Scientist: The target is ribosomal protein S18 acetylase RimI from Chryseolinea, with this sequence: MLEMRPAIFDDYPAIANLHTISWQQHYRGIFSKYFLNNQVERNRWVLWHRRMSVPLENQRVTVAIHDNALVGFACLFLNDDPVFGSLLDNLHVVASHHGLGIGRSLIETCARQLLSSNTSKLYLWVFEKNEKAKSFYERLGGIHVENIEKKLEDGSSAVACRYVWHDVSNLIR

The starting minibinder is: MIDFEEVMKIVFERYDKELSEEERKQVYIFVKEYLEKFPDEDDIDKVLKYVEMYIKDFKNKRWRYN

Modelled complex:
């Protein structure tokens, strides 16, 4: 049984752990091996401690629960950019649960949150090397509009692609 | 290994005028809980970098007008 709900404070350790494992599994060749092996746990723990302790007013964190386990999450910032709208900063699903529509359910929940807040533009960044994520967002109607060189948490750089939905109501038809 | 009081002294020296009273309390709690969570941490510069990250998230300038 799959459930989507707002994250609560006590979810932050599970969210941080999922984020850590997802980066370790999927971002080899983007982040340094040293960072992924030795630093990412601390880095993601700090991020989620901060986000859940003192959330920004525009922060919306959704968790996906399957059989009482946290199997995915999405972090949304409403109205983050005056041109591109709201930012989906993170969307991750545990590897064992890929292909079950959880990622789509998470982004649809974000779309409903935008619409209930009287806004409809959404954007996100996908690493250029991440072909699976690019395909996923393109199938959902995301439009690639630009690339930027992004400074990463380990001090290195990578190219990220901006994807945009001009109206997220198309995500939830 | 890392002395909590030493970290907090440096943090307040660097950020004294930038933090509200509530933000000072949140940074204090964060550093305390970080060192409890990661007792083998021995790199004070890394802790201070995480403190900087924590503080900058308070100060997201895009939302200060709203």
């Amino acid at each position: 049984m799959l459930e989507m709900r707002p994250a609560i404070f006590d979810d932050y350790p599970a969210i941080a752990n999922l984020h850590t494992i997802s980066w370790q599994q999927h971002y080899r060749g983007i982040f340094s091996k040293y960072f992924l092996n030795n630093q990412v746990e601390r880095n993601r723990w700090v991020l989620w401690h901060r986000r859940m302790s003192v959330p920004l007013e525009n922060q919306r964190v959704t968790v996906a629960i399957h059989d009482n386990a946290l199997v995915g999450f999405a972090c949304l910032f409403l109205n983050d950019d005056p041109v591109f709208g709201s930012l989906l900063d993170n969307l991750h699903v545990v590897a064992s649960h890929h292909g079950l529509g959880i990622g789509r359910s998470l982004i649809e929940t974000c779309a409903r949150q935008l619409l209930s807040s009287n806004t409809s533009k959404l954007y996100l960044w996908v690493f250029e090397k991440n072909e699976k994520a690019k395909s996923f967002y393109e199938r959902l109607g995301g439009i690639h509009v630009e690339n930027i060189e992004k400074k990463l948490e380990d001090g290195s750089s990578a190219v990220a692609c901006r994807y945009v939905w001009h109206d997220v109501s198309n995500l939830i038809r | 290994m890392i002395d909590f009081e030493e970290v907090m002294k440096i943090v307040f020296e660097r950020y004294d005028k930038e933090l509200s009273e509530e933000e000072r309390k949140q940074v204090y709690i964060f550093v305390k809980e970080y060192l409890e969570k990661f007792p083998d941490e021995d790199d004070i510069d890394k802790v201070l970098k995480y403190v900087e990250m924590y503080i900058k998230d308070f100060k997201n300038k895009r939302w200060r007008y709203n």

No binder here has been made or tested; all structures and binding effects are predictions.

What happens with Glu33 to Asp and Tyr34 to Phe, in the binder's second helix?

Colleague: The design is predicted to bind better and becomes the current lead. Asp33 keeps the hydrogen bond to target His49 and now also rests against it. Phe34 covers target Arg42, Trp45 and Val46 as tyrosine did, so the hydroxyl seems dispensable. The pose also shifts, and neither swap can be credited alone.

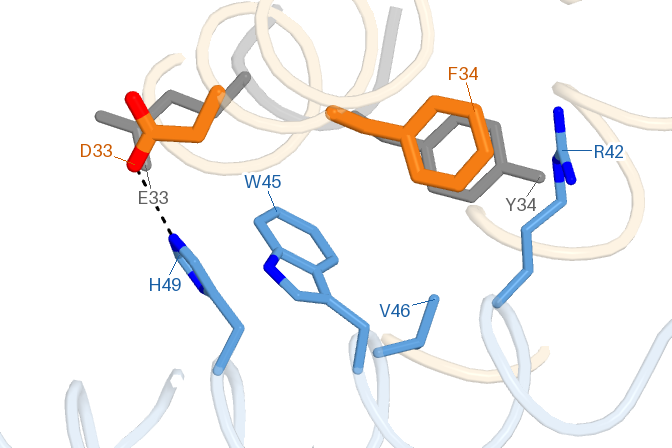
Glu33 to Asp and Tyr34 to Phe by target Arg42, Trp45, Val46 and His49, with old side chains gray, new ones orange and target residues blue. In every panel, a dashed line is a polar contact in that particular model; only those that persist from model to model count as bonds in the text.

Scientist: What about Asp33 to Glu and Phe34 to Glu?

Colleague: Predicted affinity decreases sharply, and no reliable pose emerges. The starting design already had Glu33, so suspicion falls on Glu34, which puts a charge where a ring covered the greasy target Trp45 and Val46.

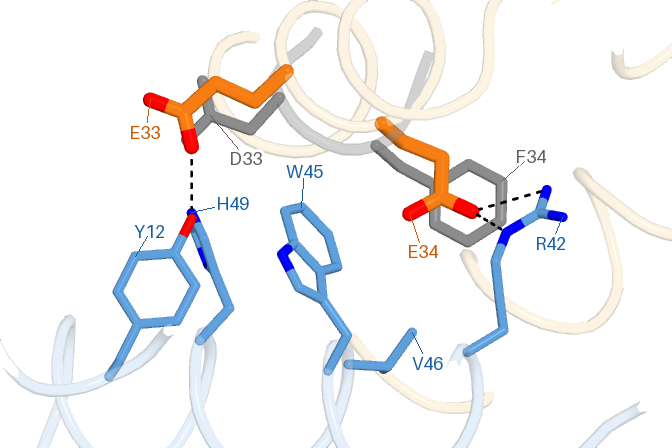
Asp33 to Glu and Phe34 to Glu near target Arg42, Trp45, Val46 and His49.

Scientist: And Phe30 to Ala in the second helix, with Phe58 to Val in the third?

Colleague: That ranks far lower. Phe30 lay against target Trp45, Val46 and His49, while alanine only grazes His49. Val58 loses target Val54 and hardly reaches Arg50. Both side chains are probably too small to fill their places.

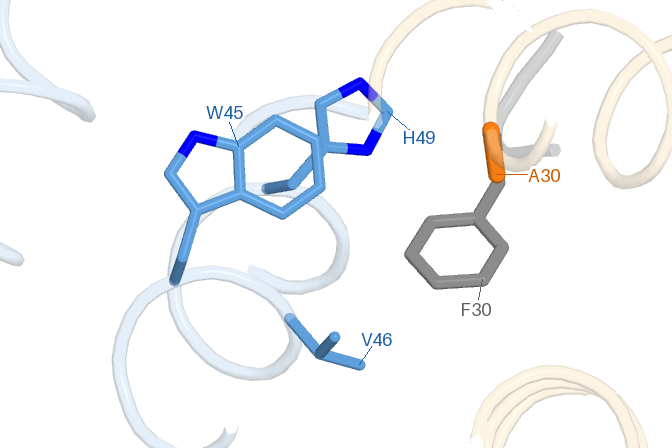
Phe30 to Ala beside target Trp45, Val46 and His49.

Scientist: Suppose we take Phe58 to Leu and, in the binder's tail, Tyr65 to Leu?

Colleague: The pair is predicted to be harmless, and the current lead stays. Leu58 still meets target Arg50 and Val54, suggesting that a ring is optional there. Leu65 trades tyrosine's contacts with target Asn90, Phe127, Lys150 and Leu152 for Trp125.

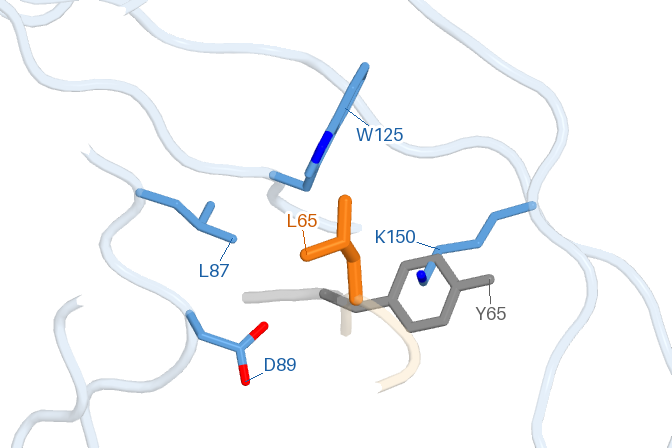
Tyr65 to Leu near target Leu87, Asp89, Trp125 and Lys150, with the old binder overlaid on the new pose.

Scientist: How do Tyr65 to Glu and Asn66 to Tyr fare, at the tail's tip?

Colleague: They rank about level with the current lead. Glu65 forms a salt bridge with target Arg44 but sits near the negative Asp89 and Glu153. Tyr66 gives up asparagine's hydrogen bonds to target Tyr27, Leu88, Asn90, Leu91 and Trp125. Meanwhile, binder Arg64 pairs with target Asp80, so gains and losses may cancel.

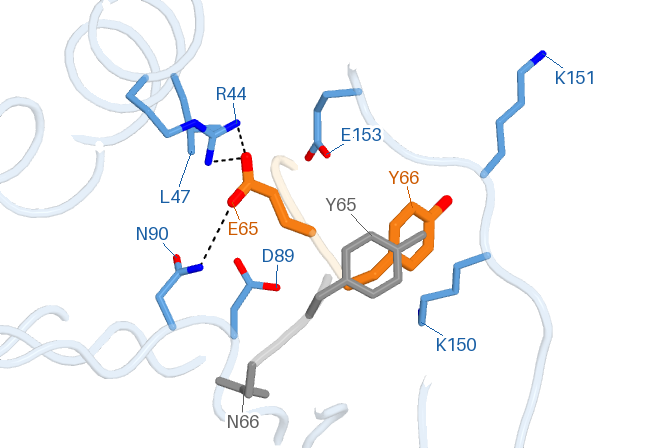
Tyr65 to Glu and Asn66 to Tyr near target Arg44, Asp89, Asn90 and Lys150, with the old binder overlaid on the new pose.

Scientist: What of Glu41 to Lys in the loop after the second helix, Lys46 to Met in the third helix, and Tyr65 to Gln?

Colleague: Predicted affinity is essentially unchanged, so none is kept. Lys41 loses the salt bridge to target Arg42, and neither Met46 nor Gln65 holds a lasting contact. The contacts don't explain why these losses cost so little.

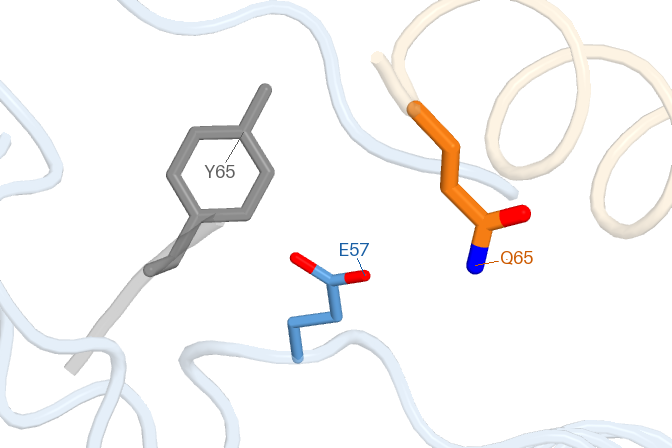
Tyr65 to Gln with target Glu57, the old binder overlaid on the new pose.

Scientist: And Tyr54 to Trp in the third helix, with Asn66 to Met?

Colleague: This design is predicted to bind more tightly and becomes the current lead. Tyr54 touched target His49 and Arg50 and hydrogen-bonded to Ser53. Trp54 spans target Val46, Arg50 and Val54 and hydrogen-bonds to His49, which plausibly suits its broad ring and NH group. Met66 exchanges asparagine's hydrogen-bond network for nonpolar contact with target Trp125, Val126 and Phe127. Either swap could be responsible.

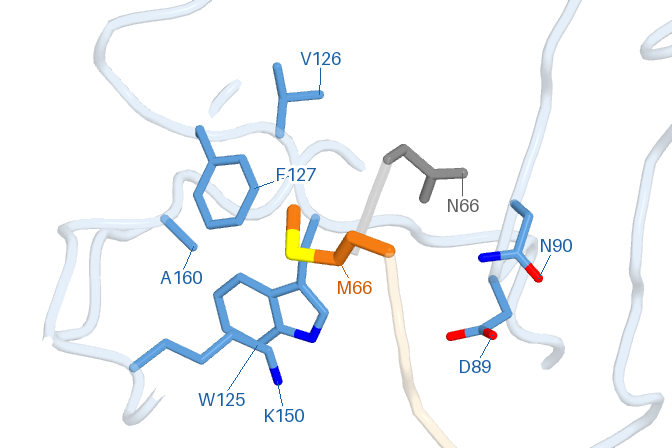
Asn66 to Met by target Trp125, Val126 and Phe127, with the old binder overlaid on the new pose.

Scientist: What comes of Phe38 to Glu, just past the second helix, with Trp54 to Asn and Trp63 to Ala?

Colleague: They are predicted to be very harmful, leaving no dependable pose. Phe38 covered target Glu41, Arg42 and Trp45, and Trp54 covered the next stretch of that helix. Trp63 had no stable contact, so losing the other rings is the likelier cause.

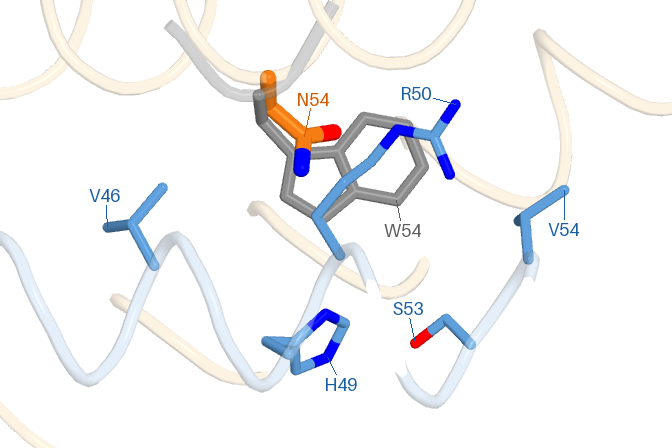
Trp54 to Asn by target Val46, His49, Arg50 and Val54, with the variant overlaid on the earlier pose.

Scientist: How about Tyr50 to Thr and Phe58 to Gln, both in the third helix?

Colleague: The design is predicted to bind worse. Tyr50 leaned on target Arg42 and Val46, whereas threonine just brushes Val46. Gln58 scarcely reaches target Arg50, where phenylalanine was seated. Less nonpolar surface against the target helix is a reasonable explanation.

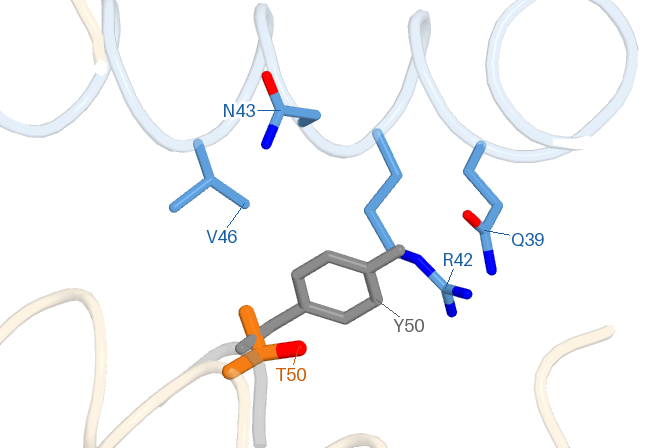
Tyr50 to Thr near target Gln39, Arg42, Asn43 and Val46.

Scientist: And Phe58 to Tyr with Tyr65 to Gly?

Colleague: The ranking hardly moves, and the current lead stands. Tyr58 keeps target Arg50 and adds Val54, again suggesting that various bulky side chains fit. Gly65 loses a backbone hydrogen bond to target Asn90, but tyrosine's ring had no steady partner in this lead.

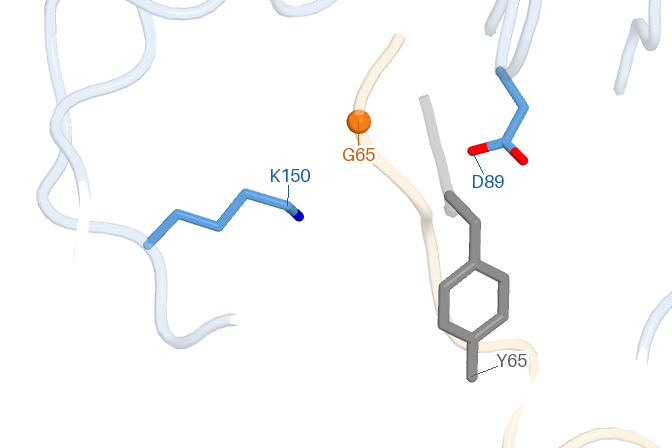
Tyr65 to Gly near target Asp89 and Lys150, with the old binder overlaid on the new pose.

Scientist: What happens with Phe30 to Met, plus Trp63 to Asp and Arg64 to Gln in the tail?

Colleague: Predicted affinity increases, making this the current lead. Met30 retains target Trp45 and His49 but loses Val46. Unlike the unengaged tryptophan, Asp63 forms a salt bridge with target Arg44 and hydrogen-bonds to Asn90, despite the negative Asp89 and Glu153 nearby. Gln64 trades a salt bridge with target Asp80 for contact with Trp125 and hydrogen bonds to Asp89 and Lys150.

The pose shifts too, pairing binder Glu23 with target Arg50. Better polar matching may help, though no swap is isolated.

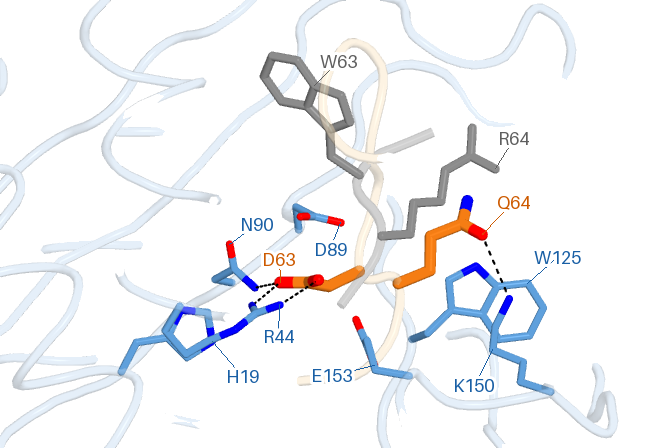
Trp63 to Asp and Arg64 to Gln near target Arg44, Asp89, Asn90, Trp125 and Lys150, with the old binder overlaid on the new pose.

Scientist: What about Glu23 to Gln, in the second helix, with Met30 to Lys and Phe38 to Trp?

Colleague: It ranks far lower, with no trustworthy pose. Gln23 lacks the charge that paired with target Arg50, Lys30 brings a charge to a spot against target Trp45, and Trp38 may be too bulky. Any of them could contribute.

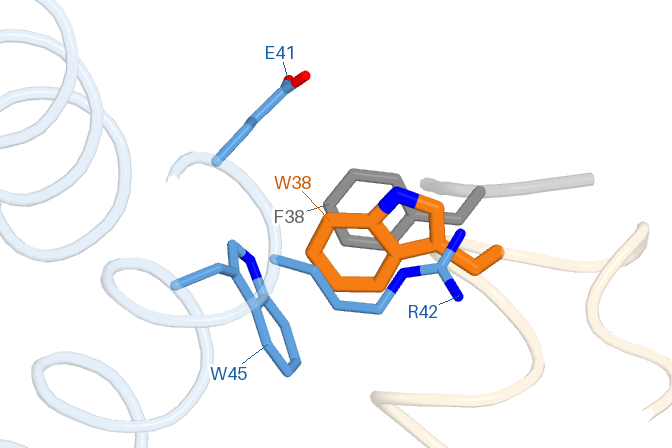
Phe38 to Trp beside target Glu41, Arg42 and Trp45.

Scientist: And Lys59 to Gln, in the third helix, with Met66 to Tyr?

Colleague: That design is predicted to bind much more weakly. Gln59 lets go of target Arg50, and binder Glu23 loses its salt bridge there. Met66 had settled against target Leu88, Asn90 and Leu91, its backbone bonded to Tyr27 and Trp125; tyrosine merely skims Trp125. Tyr66 was tolerated alongside Glu65 earlier, so any cost probably depends on its surroundings.

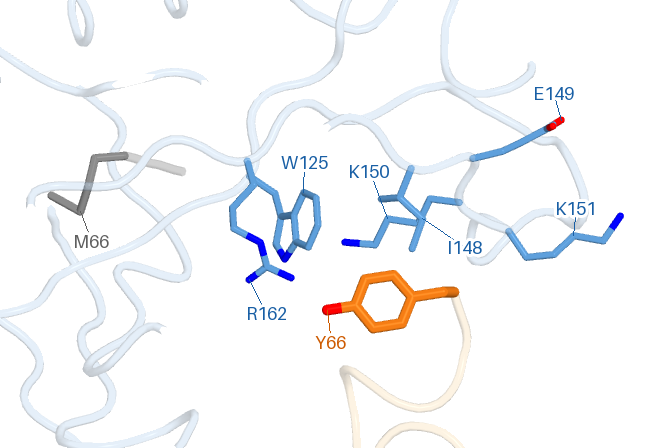
Met66 to Tyr near target Trp125, Lys150 and Lys151, with the old binder overlaid on the new pose.

Scientist: How do Glu23 to Gln, Asp33 to Val and Phe34 to Gly do?

Colleague: Predicted affinity decreases steeply, and no clear pose is found. The charge facing target Arg50 goes, as does the ring over target Arg42, Trp45 and Val46, and Val33 replaces another partner of Trp45. Glycine and valine may also destabilize the binder's helix.

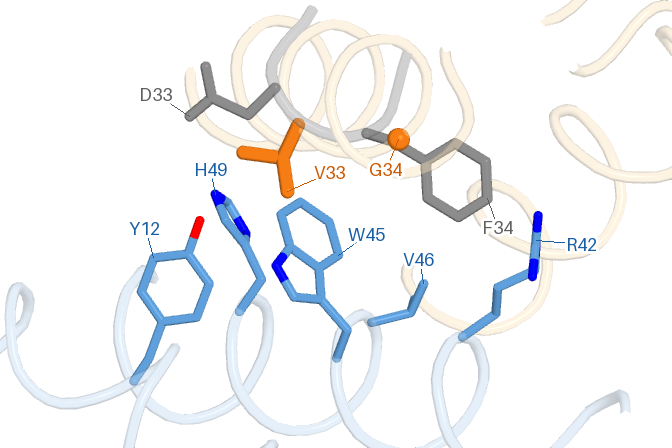
Asp33 to Val and Phe34 to Gly near target Arg42, Trp45 and Val46, with the variant overlaid on the earlier pose.

Scientist: What if Met30, Trp54 and Met66 all go to Phe?

Colleague: The combination is predicted to be very harmful. Phe30 regains target Val46 and served in earlier leads, making it the least likely culprit. Phe54 keeps only target Arg50 and cannot hydrogen-bond to His49. Phe66 touches target Val126 but loses Leu88, Asn90, Leu91 and the backbone pairing with Trp125. Binder Glu23 also loses its salt bridge.

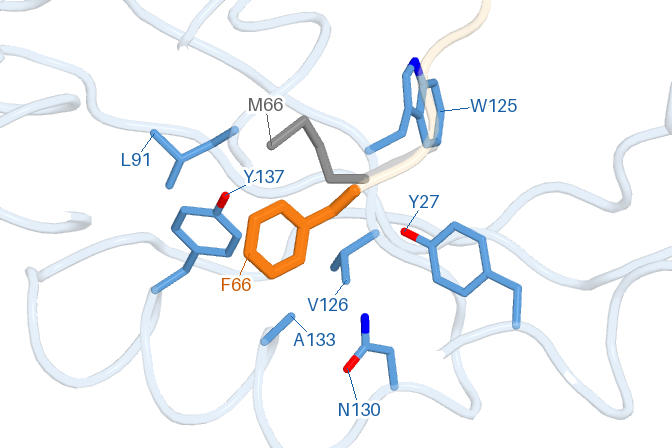
Met66 to Phe among target Tyr27, Leu91, Trp125 and Val126.

Scientist: And Lys59 to Trp, Asp63 to Asn and Tyr65 to Met?

Colleague: They are predicted to bind far worse. Trp59 moves from target Arg50 to Leu47 and Arg51, and neutral Asn63 loses the salt bridge to target Arg44. In this lead, Tyr65 nestles among target Trp23, Phe31, Phe127 and Leu152, of which methionine keeps only Phe127. Position 65 may matter more in this pose than before, though binder Glu23 again loses its salt bridge.

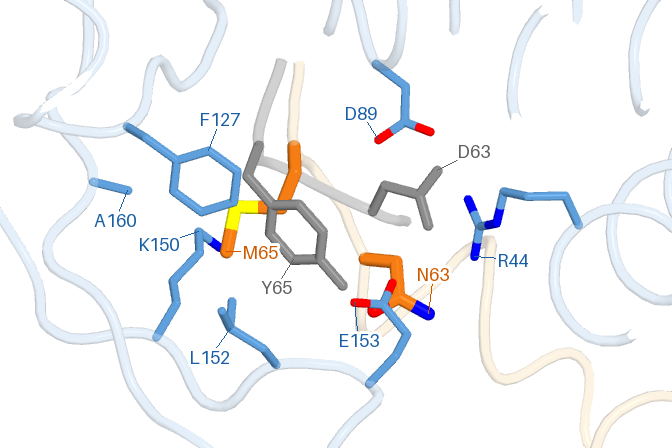
Asp63 to Asn and Tyr65 to Met near target Arg44, Asp89, Phe127 and Glu153.

Scientist: What of Lys37 to Glu in the second helix, with Asn60 to Tyr and Arg62 to Lys in the tail?

Colleague: This ranks lower. Glu37 still touches target Trp45, Tyr60 improves contact with target Leu56, and Lys62 keeps the salt bridge to target Asp80. Binder Gln64 loses its hydrogen bond to target Lys150, but the contacts don't clearly explain the drop.

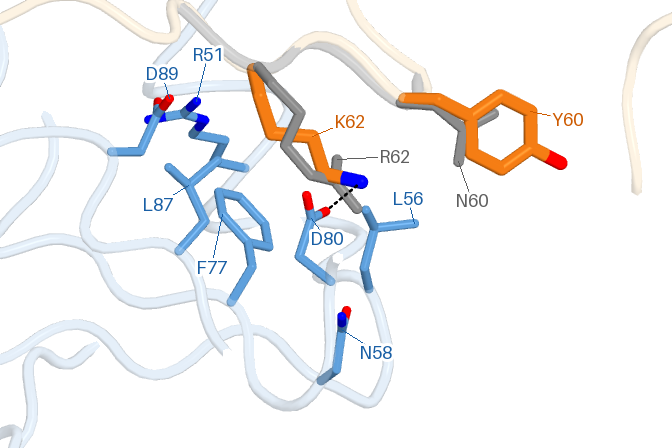
Asn60 to Tyr and Arg62 to Lys near target Leu56, Phe77, Asp80 and Leu87.

Scientist: And Ile29 to Thr in the second helix, with Lys61 to Ile and Arg62 to Ser?

Colleague: Much weaker binding is predicted. Ile29 had little contact to lose, but Lys61 and Arg62 formed salt bridges with target Glu153 and Asp80. The pose shifts, Ile61 settling against target Trp23 and Phe127 and Ser62 against Asp89 and Trp125. These contacts apparently cannot replace the lost charge pairs, which include binder Glu23 with target Arg50.

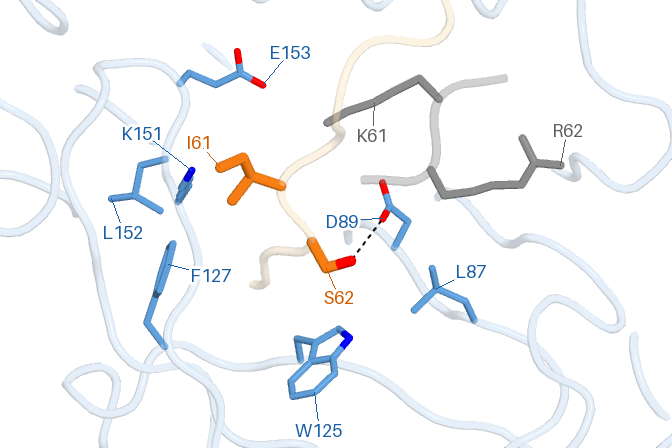
Lys61 to Ile and Arg62 to Ser near target Asp89, Trp125, Phe127 and Glu153, with the old binder overlaid on the new pose.

Scientist: Which design is best overall?

Colleague: The current lead, carrying Met30, Asp33, Phe34, Trp54, Asp63, Gln64 and Met66. It is predicted to bind far better than the start, with a confidently modelled interface: MIDFEEVMKIVFERYDKELSEEERKQVYIMVKDFLEKFPDEDDIDKVLKYVEMWIKDFKNKRDQYM

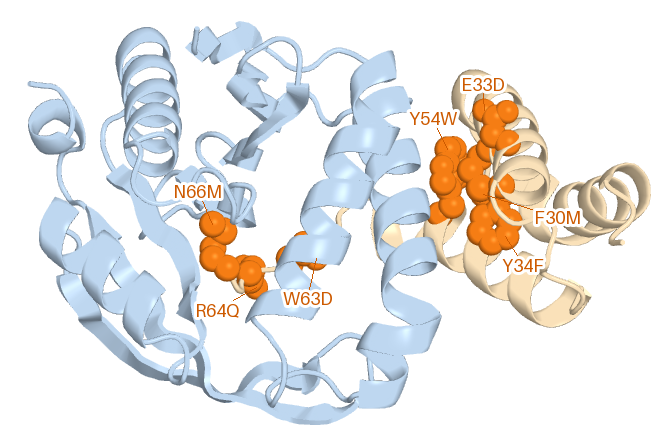
The final complex, with the target pale blue, the binder pale orange and side chains that differ from the start as orange spheres.

Scientist: So what does this target want from a binder?

Colleague: The predictions favor broad nonpolar cover of the target helix from Arg42 to Val54. On the binder, that means Met or Phe at 30, rings at 34, 38 and 50, Trp at 54, and Phe, Tyr or Leu at 58, with Glu23 alongside to pair with target Arg50.

In the tail, they favor positive charges at 61 and 62 for target Glu153 and Asp80, Asp63 for target Arg44, and Gln64 for target Lys150. Tyr65 and Met66 supply nonpolar contact, although that tip tolerated more variety in earlier leads.

Since the swaps came in groups, each preference is an inference. Taken together, the predictions argue against small or charged side chains over target Trp45 and Val46, bulky rings at 66 in the final pose, and swaps that break up the salt bridges at binder positions 23 and 61 to 63.